The binder covers a patch of a DUF3263 domain-containing protein from an unclassified Aeromicrobium. The patch comprises a helix face of glycine, alanine and methionine, the short loop that follows it, and the start of the next helix, which presents a threonine and an arginine. A loop nearer the N-terminus borders the site. All structures here are generated by a model, and all binding effects are predicted from those structures rather than measured.

Target sequence: MTAEDAVDETQDVEPTSRPRDVITESDHELIKIWSQAWRYPGMRNAKVMEVTGLSVTRAAQRLNELIDMPEALAAHPVEVNRLQRIRRKVPATVTGP

The starting binder is an antibody Fv: VH: DVQLQESGPSLVKPSQTLSLTCSVTGDSISNKAWSWIRKFPGNRLEYMGYVDKYGDTGYNPSLKSRISITRDTSKNQYYLDLNSVTTEDTATYYCANFLLEYWGQGTLVTVSA VL: DIVLTQSPATLSVTPGNSVSLSCRASQSVESDLHWYQQKSHESPRLLIKYAGLRESGIPSRFRGRGRGTRFRLSINSVETEDFGMYFCQQSQEDLATFGGGTKLEIK

A model of the two together, with the target as the first chain:
């Protein structure tokens, strides 16, 4: 992730990296799961970790990125609009966390 | 039916690197996160860290300068390296999924001169 | 760092009697507290998740309760197969922590 990685970027030896502007299937699931009503927030977090393969902290960071993407709004307009409204009220992180 | 199995040396000398392998069968490791835990003599459990689906990690701060968790999705394995071990690293080492629902059988590693 | 303190360290009990094990967190973990059993030479076995939800296959004599910082595991009518170590674990943070354990032994 340093200057050395920049030098080697033209080669296929770089480990798998995810383009930030591409919405994956797990990203769609993350939006759906986070927007649901959960009686136990810990169970939402466990489901998030199961479907995304990420810690809840990193999944929340990804969700923050997703709700700013036009493609996510197009695919999940109700969910993304709601999440954007919630974030505006709590500016530190997406309120789901 | 997911199964995890630890493998590696049972005896490591002080100052060396402890290297363990977790082999996962019955599911792919590619899209999930995976953990290492150890149990010291005297029955104290310590969470060591995890690796996520992108290879990013989170480590117990007490181990941060010495620990490395990596994975090889082509072998369906993930790994623990613990550098500069002392006799205080003697423990039974477990691999488990991130939610700690499924555990391997554990492998005892003794650090002794 | 969330510290989990289990008490007592050891419980001696005659089979058929009931027991209660305590786990106290240094800060609120809400309901993100789980209980494990570990018998000699075995891996930890998840018993109770999210304070009170029994894992599949766990007998109903095991019951969990609590929220915030104070949690209990009850075992009604202890059976000989129940003796061993019991650990609580928090998942409020990405890095889990465990309690020091309670040993349940035959009286």

Residues are numbered sequentially along each chain, not by an antibody scheme. Binder residues carry the prefix VH or VL, and residues without a prefix belong to the target.

The first variant combines VH Y54W/VL D94N. In the starting design, VH Y54 in CDR-H2 hydrogen-bonds to R18 and lies against R18 and L54, while VL D94 in CDR-L3 hydrogen-bonds to S55 and T57. The pair is predicted to leave the binder holding the target less tightly, and the starting design stays. The tryptophan contacts R20, L54 and R62 but not R18, and the asparagine only grazes M49 and S55. VH Y50 also loses its contact with S55, and VH D52 its salt bridge to R58. The lost polar interactions may explain the decline, although neither substitution can be blamed alone.

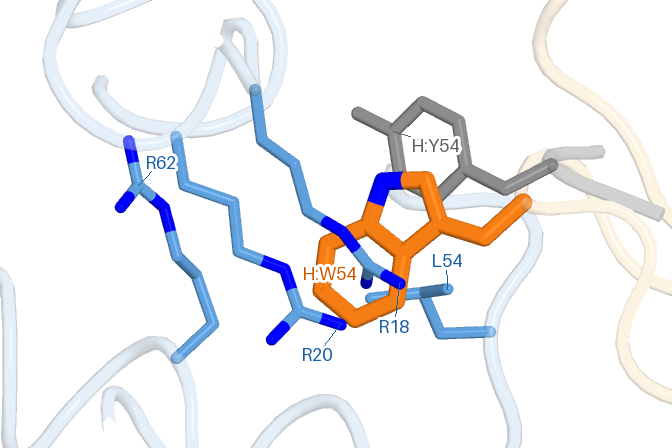
VH Y54W is shown with target R18, R20, L54 and R62, with the old side chain in gray, the new one in orange and target residues in blue. The close-ups each come from a single predicted structure, whose polar contacts are dashed; the text follows the consensus of the predictions, so the two can differ.

VL Y50F/D94K changes the same aspartate together with a CDR-L2 tyrosine, which rests on G42 and M43 and hydrogen-bonds to the G42 backbone. With these substitutions introduced, predicted affinity rises, and the variant becomes the best design so far. The phenylalanine gives up the hydrogen bond but reaches A46 as well as G42 and M43. The lysine makes no stable target contact. Elsewhere, VH A33 now meets G53, while VH Y50 no longer packs against S55, nor VH D56 against R58. A wholly nonpolar ring plausibly suits this nonpolar helix face, but the variant does not separate the two substitutions.

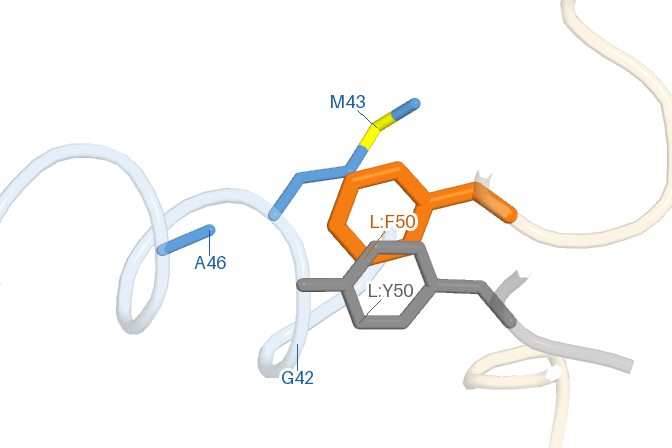
VL Y50F is shown with target G42, M43 and A46.

VL F50L replaces that ring, which covers G42, M43 and A46, with a branched aliphatic side chain. The computed binding of this variant is much weaker than that of the best design so far, and the phenylalanine is kept. No reliable bound arrangement emerges, so the leucine's contacts are unknown. Hydrophobicity alone appears insufficient, perhaps because a flat ring fits better over the shallow surface that glycine and alanine leave on a helix.

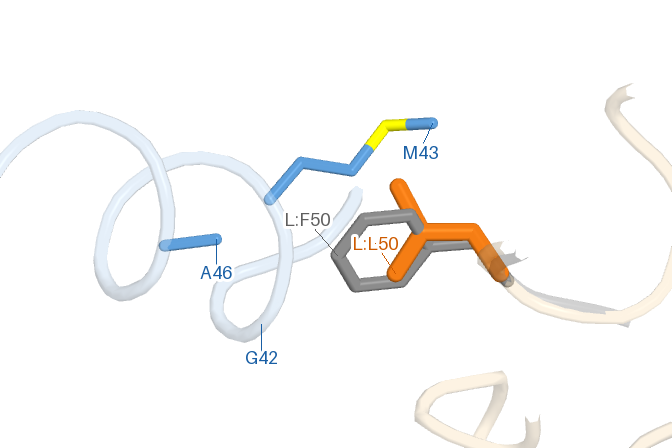
VL F50L is overlaid on the earlier pose, beside target G42, M43 and A46.

VL F50Y/K94Q returns a hydroxyl to the ring over G42, M43 and A46, and puts a neutral amide in place of the unengaged lysine. The predicted consequence is that binding worsens, so neither substitution is retained. The tyrosine recovers the hydrogen bond to the G42 backbone but loses A46, and the glutamine touches S55. The contacts of VH A33 with G53 and VH L99 with M49 also disappear. The hydrogen bond may not repay the lost packing, though removing the positive charge could also contribute.

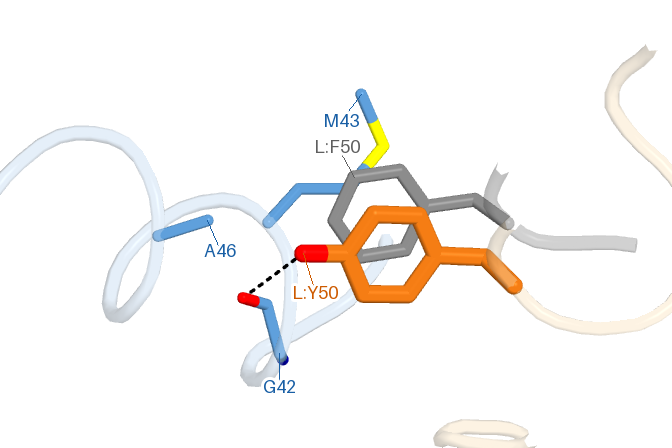
VL F50Y is shown with target G42, M43 and A46.

VH Y54F/VL D32V removes the hydroxyl from a tyrosine that now lies against L54, and makes nonpolar a CDR-L1 position that only brushes G42. When the pair is introduced into the best design so far, modelled binding declines sharply, and the variant is dropped. The binder cannot be placed on the target with confidence, so contacts do not reveal which of the two polar groups is missed.

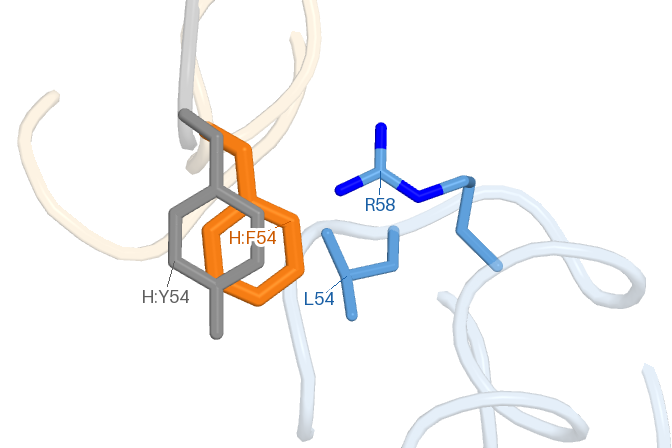
VH Y54F is overlaid on the earlier pose, beside target L54 and R58.

VH L99F enlarges a CDR-H3 leucine that sits against A46 and M49 on the helix face. This variant is predicted to fall far short of the best design so far, and the leucine stays. No dependable complex is obtained. The space beside the helix may accommodate leucine but not a larger, rigid ring.

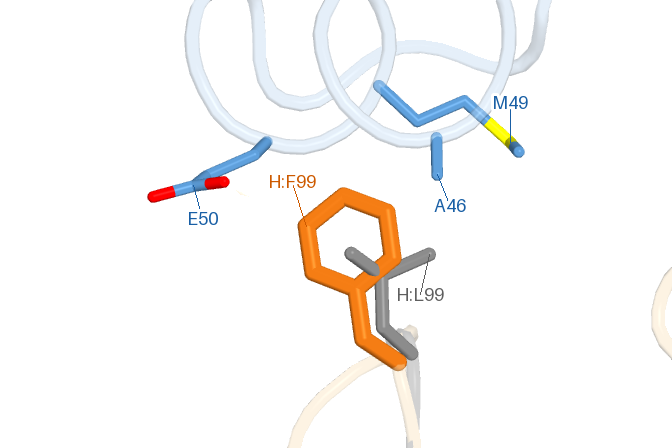
VH L99F is overlaid on the earlier pose, beside target A46, M49 and E50.

VH Y54D exchanges the ring against L54 for a short, acidic side chain. It is expected to leave the binder holding the target far less tightly and is not kept. The binder adopts a different pose, in which the aspartate has no lasting target contact. Although the target has arginines nearby, a negative charge apparently cannot replace the ring's packing against leucine.

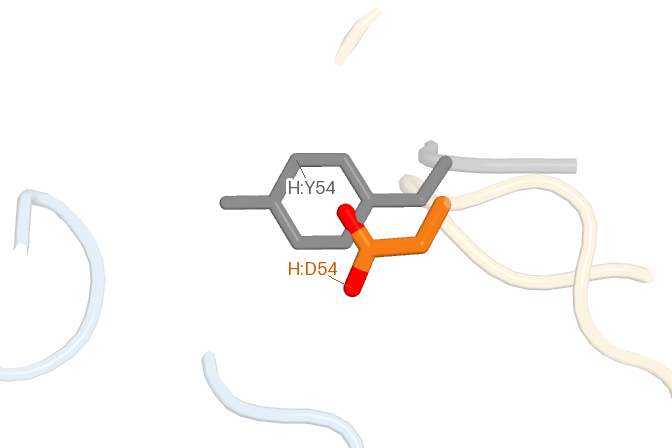
VH Y54D is shown with the earlier binder overlaid on the variant's pose.

VH D56W/VL F50L replaces a CDR-H2 aspartate that forms a salt bridge with R58, along with the ring over G42, M43 and A46. Predicted affinity falls steeply with both introduced, and both are discarded. The variant has no well-defined position on the target. Because VL F50L alone already causes a large predicted loss, the result says little about the tryptophan.

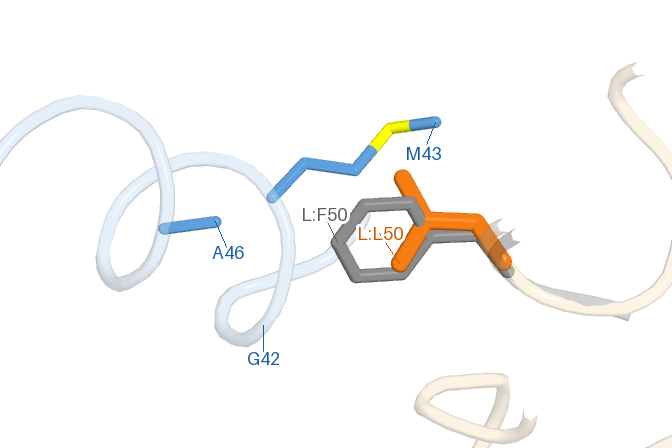
VL F50L from this pair is overlaid on the earlier pose, beside target G42, M43 and A46.

VH N31Y/K53Y puts two aromatic residues beside the target's short loop. VH N31 in CDR-H1 only skims T52 and G53. VH K53 in CDR-H2 lies along T52, G53 and L54, hydrogen-bonds to S26 and the T52 backbone, and pairs its own backbone with that of G53. The variant's modelled binding is far weaker than that of the best design so far, which is unchanged. No credible pose is found. Tyrosine may be unable to follow the loop as a flexible lysine does, but crowding by the other new ring is also possible.

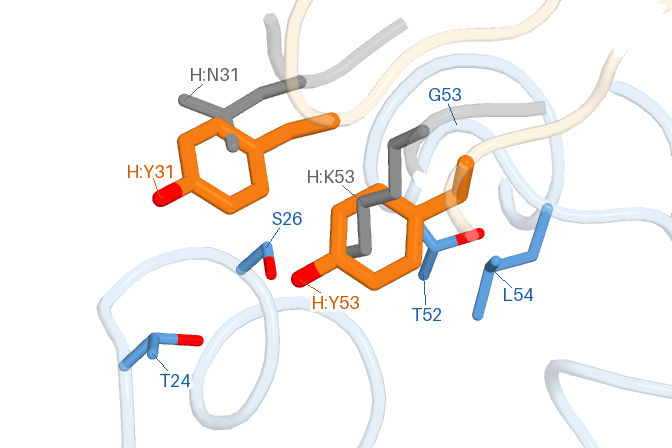
VH N31Y/K53Y is overlaid on the earlier pose, beside target T24, S26, T52, G53 and L54.

VH D52F substitutes a nonpolar ring for a CDR-H2 aspartate that touches L54 and forms a salt bridge with R58. The computed effect is weaker binding, so the substitution is set aside. The binder sits differently, with the phenylalanine against G53. Losing the charge pair with R58 probably removes one of the interactions that orient CDR-H2.

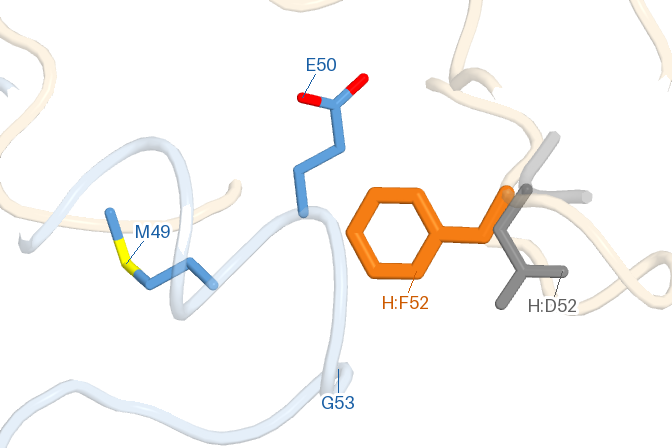
VH D52F is shown with target M49, E50 and G53, with the earlier binder overlaid on the variant's pose.

VH D52Y/F98Y replaces the same partner of R58 and adds a hydroxyl to a CDR-H3 ring that contacts M49 and S55. When these enter the best design so far, predicted binding declines greatly, and neither is carried forward. In the altered pose, VH Y52 meets E50 and V51, and VH Y98 meets E50. The result again suggests a need for an acid facing R58, while the share due to the CDR-H3 hydroxyl is unresolved.

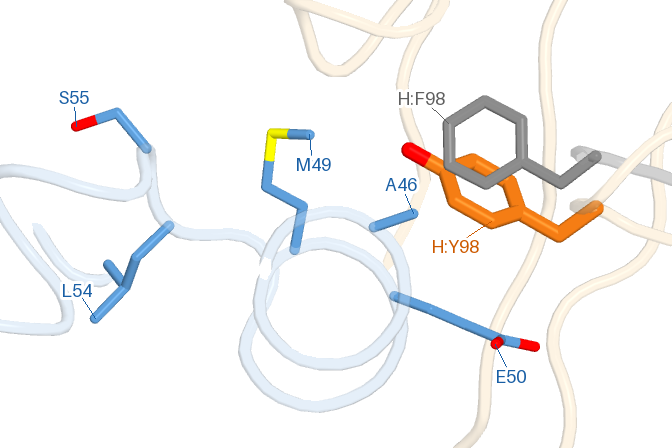
VH F98Y is shown with target A46, M49, E50, L54 and S55.

VH D52E lengthens the aspartate that contacts L54 and R58 by one methylene group. The variant is predicted to outperform the best design so far and takes its place. The glutamate keeps the L54 contact and the salt bridge, packs against S55 and R58, and hydrogen-bonds to both the side chain and the backbone of S55. Around it, VH Y50 regains S55, VH Y54 reaches P19, and VH D56 hydrogen-bonds to T16. In exchange, VH A33 leaves G53 and VH K53 leaves T52. The extra reach probably lets one carboxylate engage the serine and the arginine together.

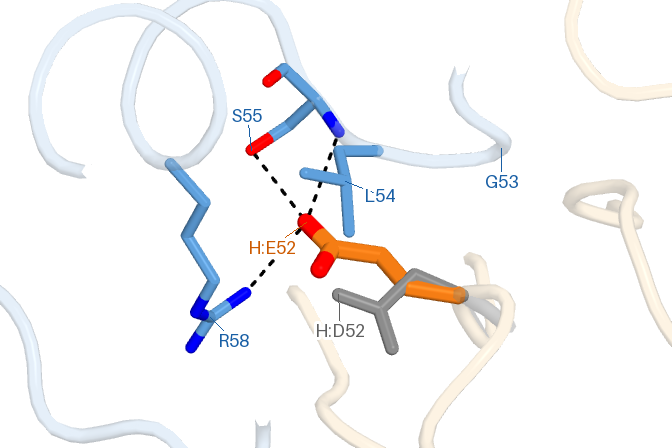
VH D52E is shown with target G53, L54, S55 and R58, with the earlier binder overlaid on the variant's pose.

VH D56E/F98K applies the same lengthening to a second aspartate and replaces the ring against M49 and S55 with lysine. At this stage VH D56 hydrogen-bonds to T16 and the S17 backbone and forms a salt bridge with R58. The pair is expected to loosen binding considerably and is not retained. The model settles on no reliable complex. A charge beside M49 may be costly, or the longer acid may overshoot its partners, and the two possibilities cannot be separated.

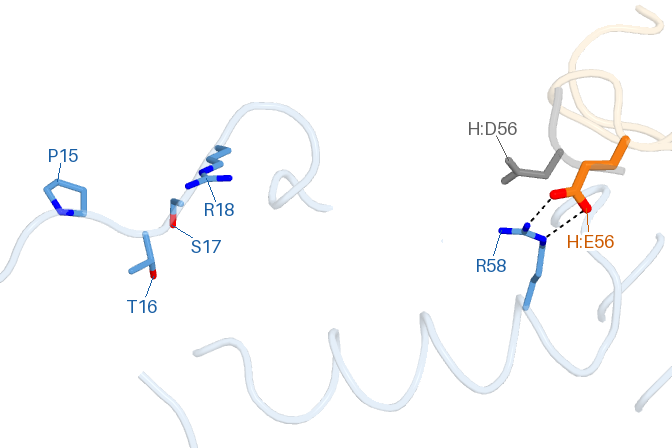
VH D56E is shown with target P15, T16, S17, R18 and R58.

VH F98D/VL Q92Y turns the ring against M49 and S55 into an acid and changes a CDR-L3 glutamine that has no consistent target contact. With the pair introduced, computed affinity falls a long way, and the best design so far stands. No trustworthy pose results. Loss of nonpolar packing against M49 is a plausible cause, although an effect of the new tyrosine is not excluded.

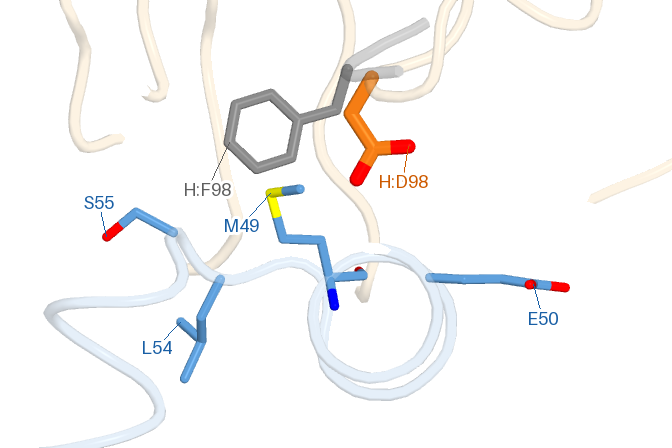
VH F98D is shown with target M49, E50, L54 and S55.

VH Y54L/F98Y alters two rings, the first now lying against R18, P19 and L54 and the second against M49 and S55. This variant's predicted binding is much weaker than that of the best design so far, and it is dropped. The pose shifts, leaving the leucine against L54 and R58 and the new tyrosine against M49 alone. VH Y50 loses S55, VH E52 no longer packs against R58, and VH D56 loses its hydrogen bond to T16. One or both original rings probably help to hold the neighbouring contacts in register.

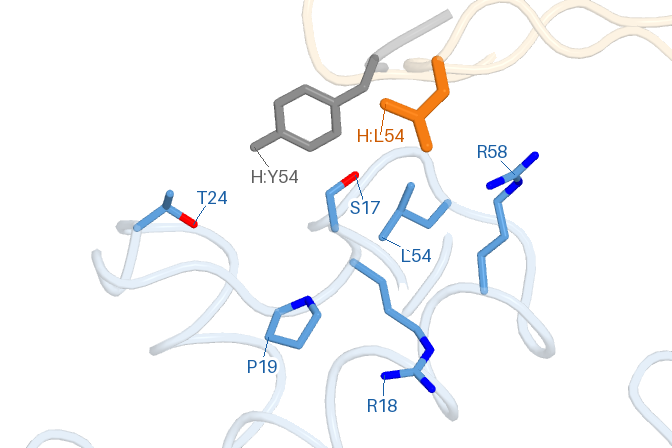
VH Y54L is shown with target S17, R18, P19, T24, L54 and R58.

VL F50Y, this time alone, adds a hydroxyl to the ring covering G42, M43 and A46. Modelled binding worsens greatly, and the phenylalanine remains. The binder can no longer be positioned with confidence. This comparison isolates the hydroxyl and suggests that a polar group is unfavorable on this helix face. The size of the effect is unexplained, since earlier designs with this tyrosine do adopt a defined pose.

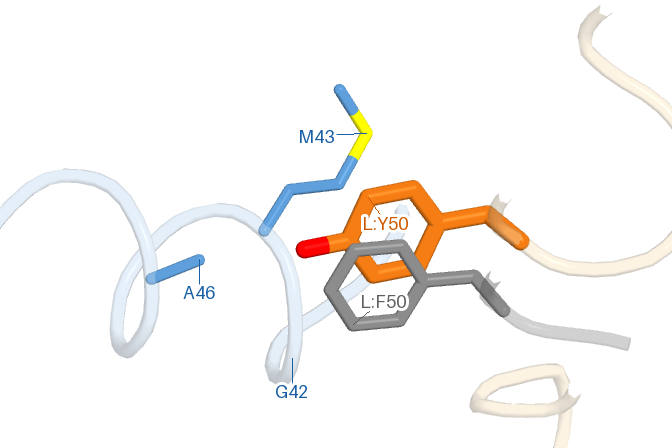
VL F50Y as a single substitution is shown with target G42, M43 and A46.

The best design overall carries VH D52E and VL Y50F/D94K. It is predicted to bind far better than the starting design, and its interface is modelled with moderate confidence.

Final sequence: VH: DVQLQESGPSLVKPSQTLSLTCSVTGDSISNKAWSWIRKFPGNRLEYMGYVEKYGDTGYNPSLKSRISITRDTSKNQYYLDLNSVTTEDTATYYCANFLLEYWGQGTLVTVSA VL: DIVLTQSPATLSVTPGNSVSLSCRASQSVESDLHWYQQKSHESPRLLIKFAGLRESGIPSRFRGRGRGTRFRLSINSVETEDFGMYFCQQSQEKLATFGGGTKLEIK

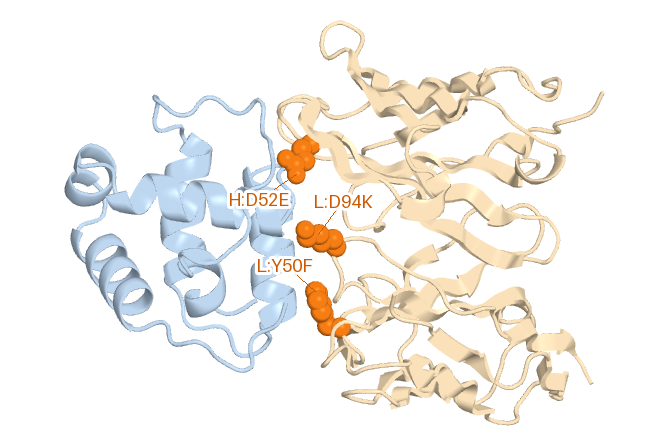
The whole final complex is shown with the target in pale blue, the binder in pale orange and the side chains that differ from the start as orange spheres.

Against this target, the predictions favor acidic side chains around S55 and R58 and closely fitted nonpolar ones along the helix from G42 to M49. CDR-H2 carries most of the polar interface. Glutamate is preferred at VH 52, where it reaches both S55 and R58, and VH D56 links R58 to T16 and S17. VH K53 pairs its backbone with G53, and VH Y54 lies against R18, P19 and L54. Every variant that replaces one of these last three is predicted to bind less well, though only VH Y54D tests such a change alone.

On the helix, the predictions favor phenylalanine over leucine or tyrosine at VL 50, and leucine over phenylalanine at VH 99. They also support keeping VH F98 against M49 and S55, on the evidence of paired substitutions only. VL K94 forms a salt bridge with E14 and touches T57 in the final model, but its own contribution is never isolated. The predictions argue against aromatic residues in place of the acid at VH 52, charged or aliphatic residues in place of the rings tested, extra bulk at VH 99 and a hydroxyl on the ring at VL 50.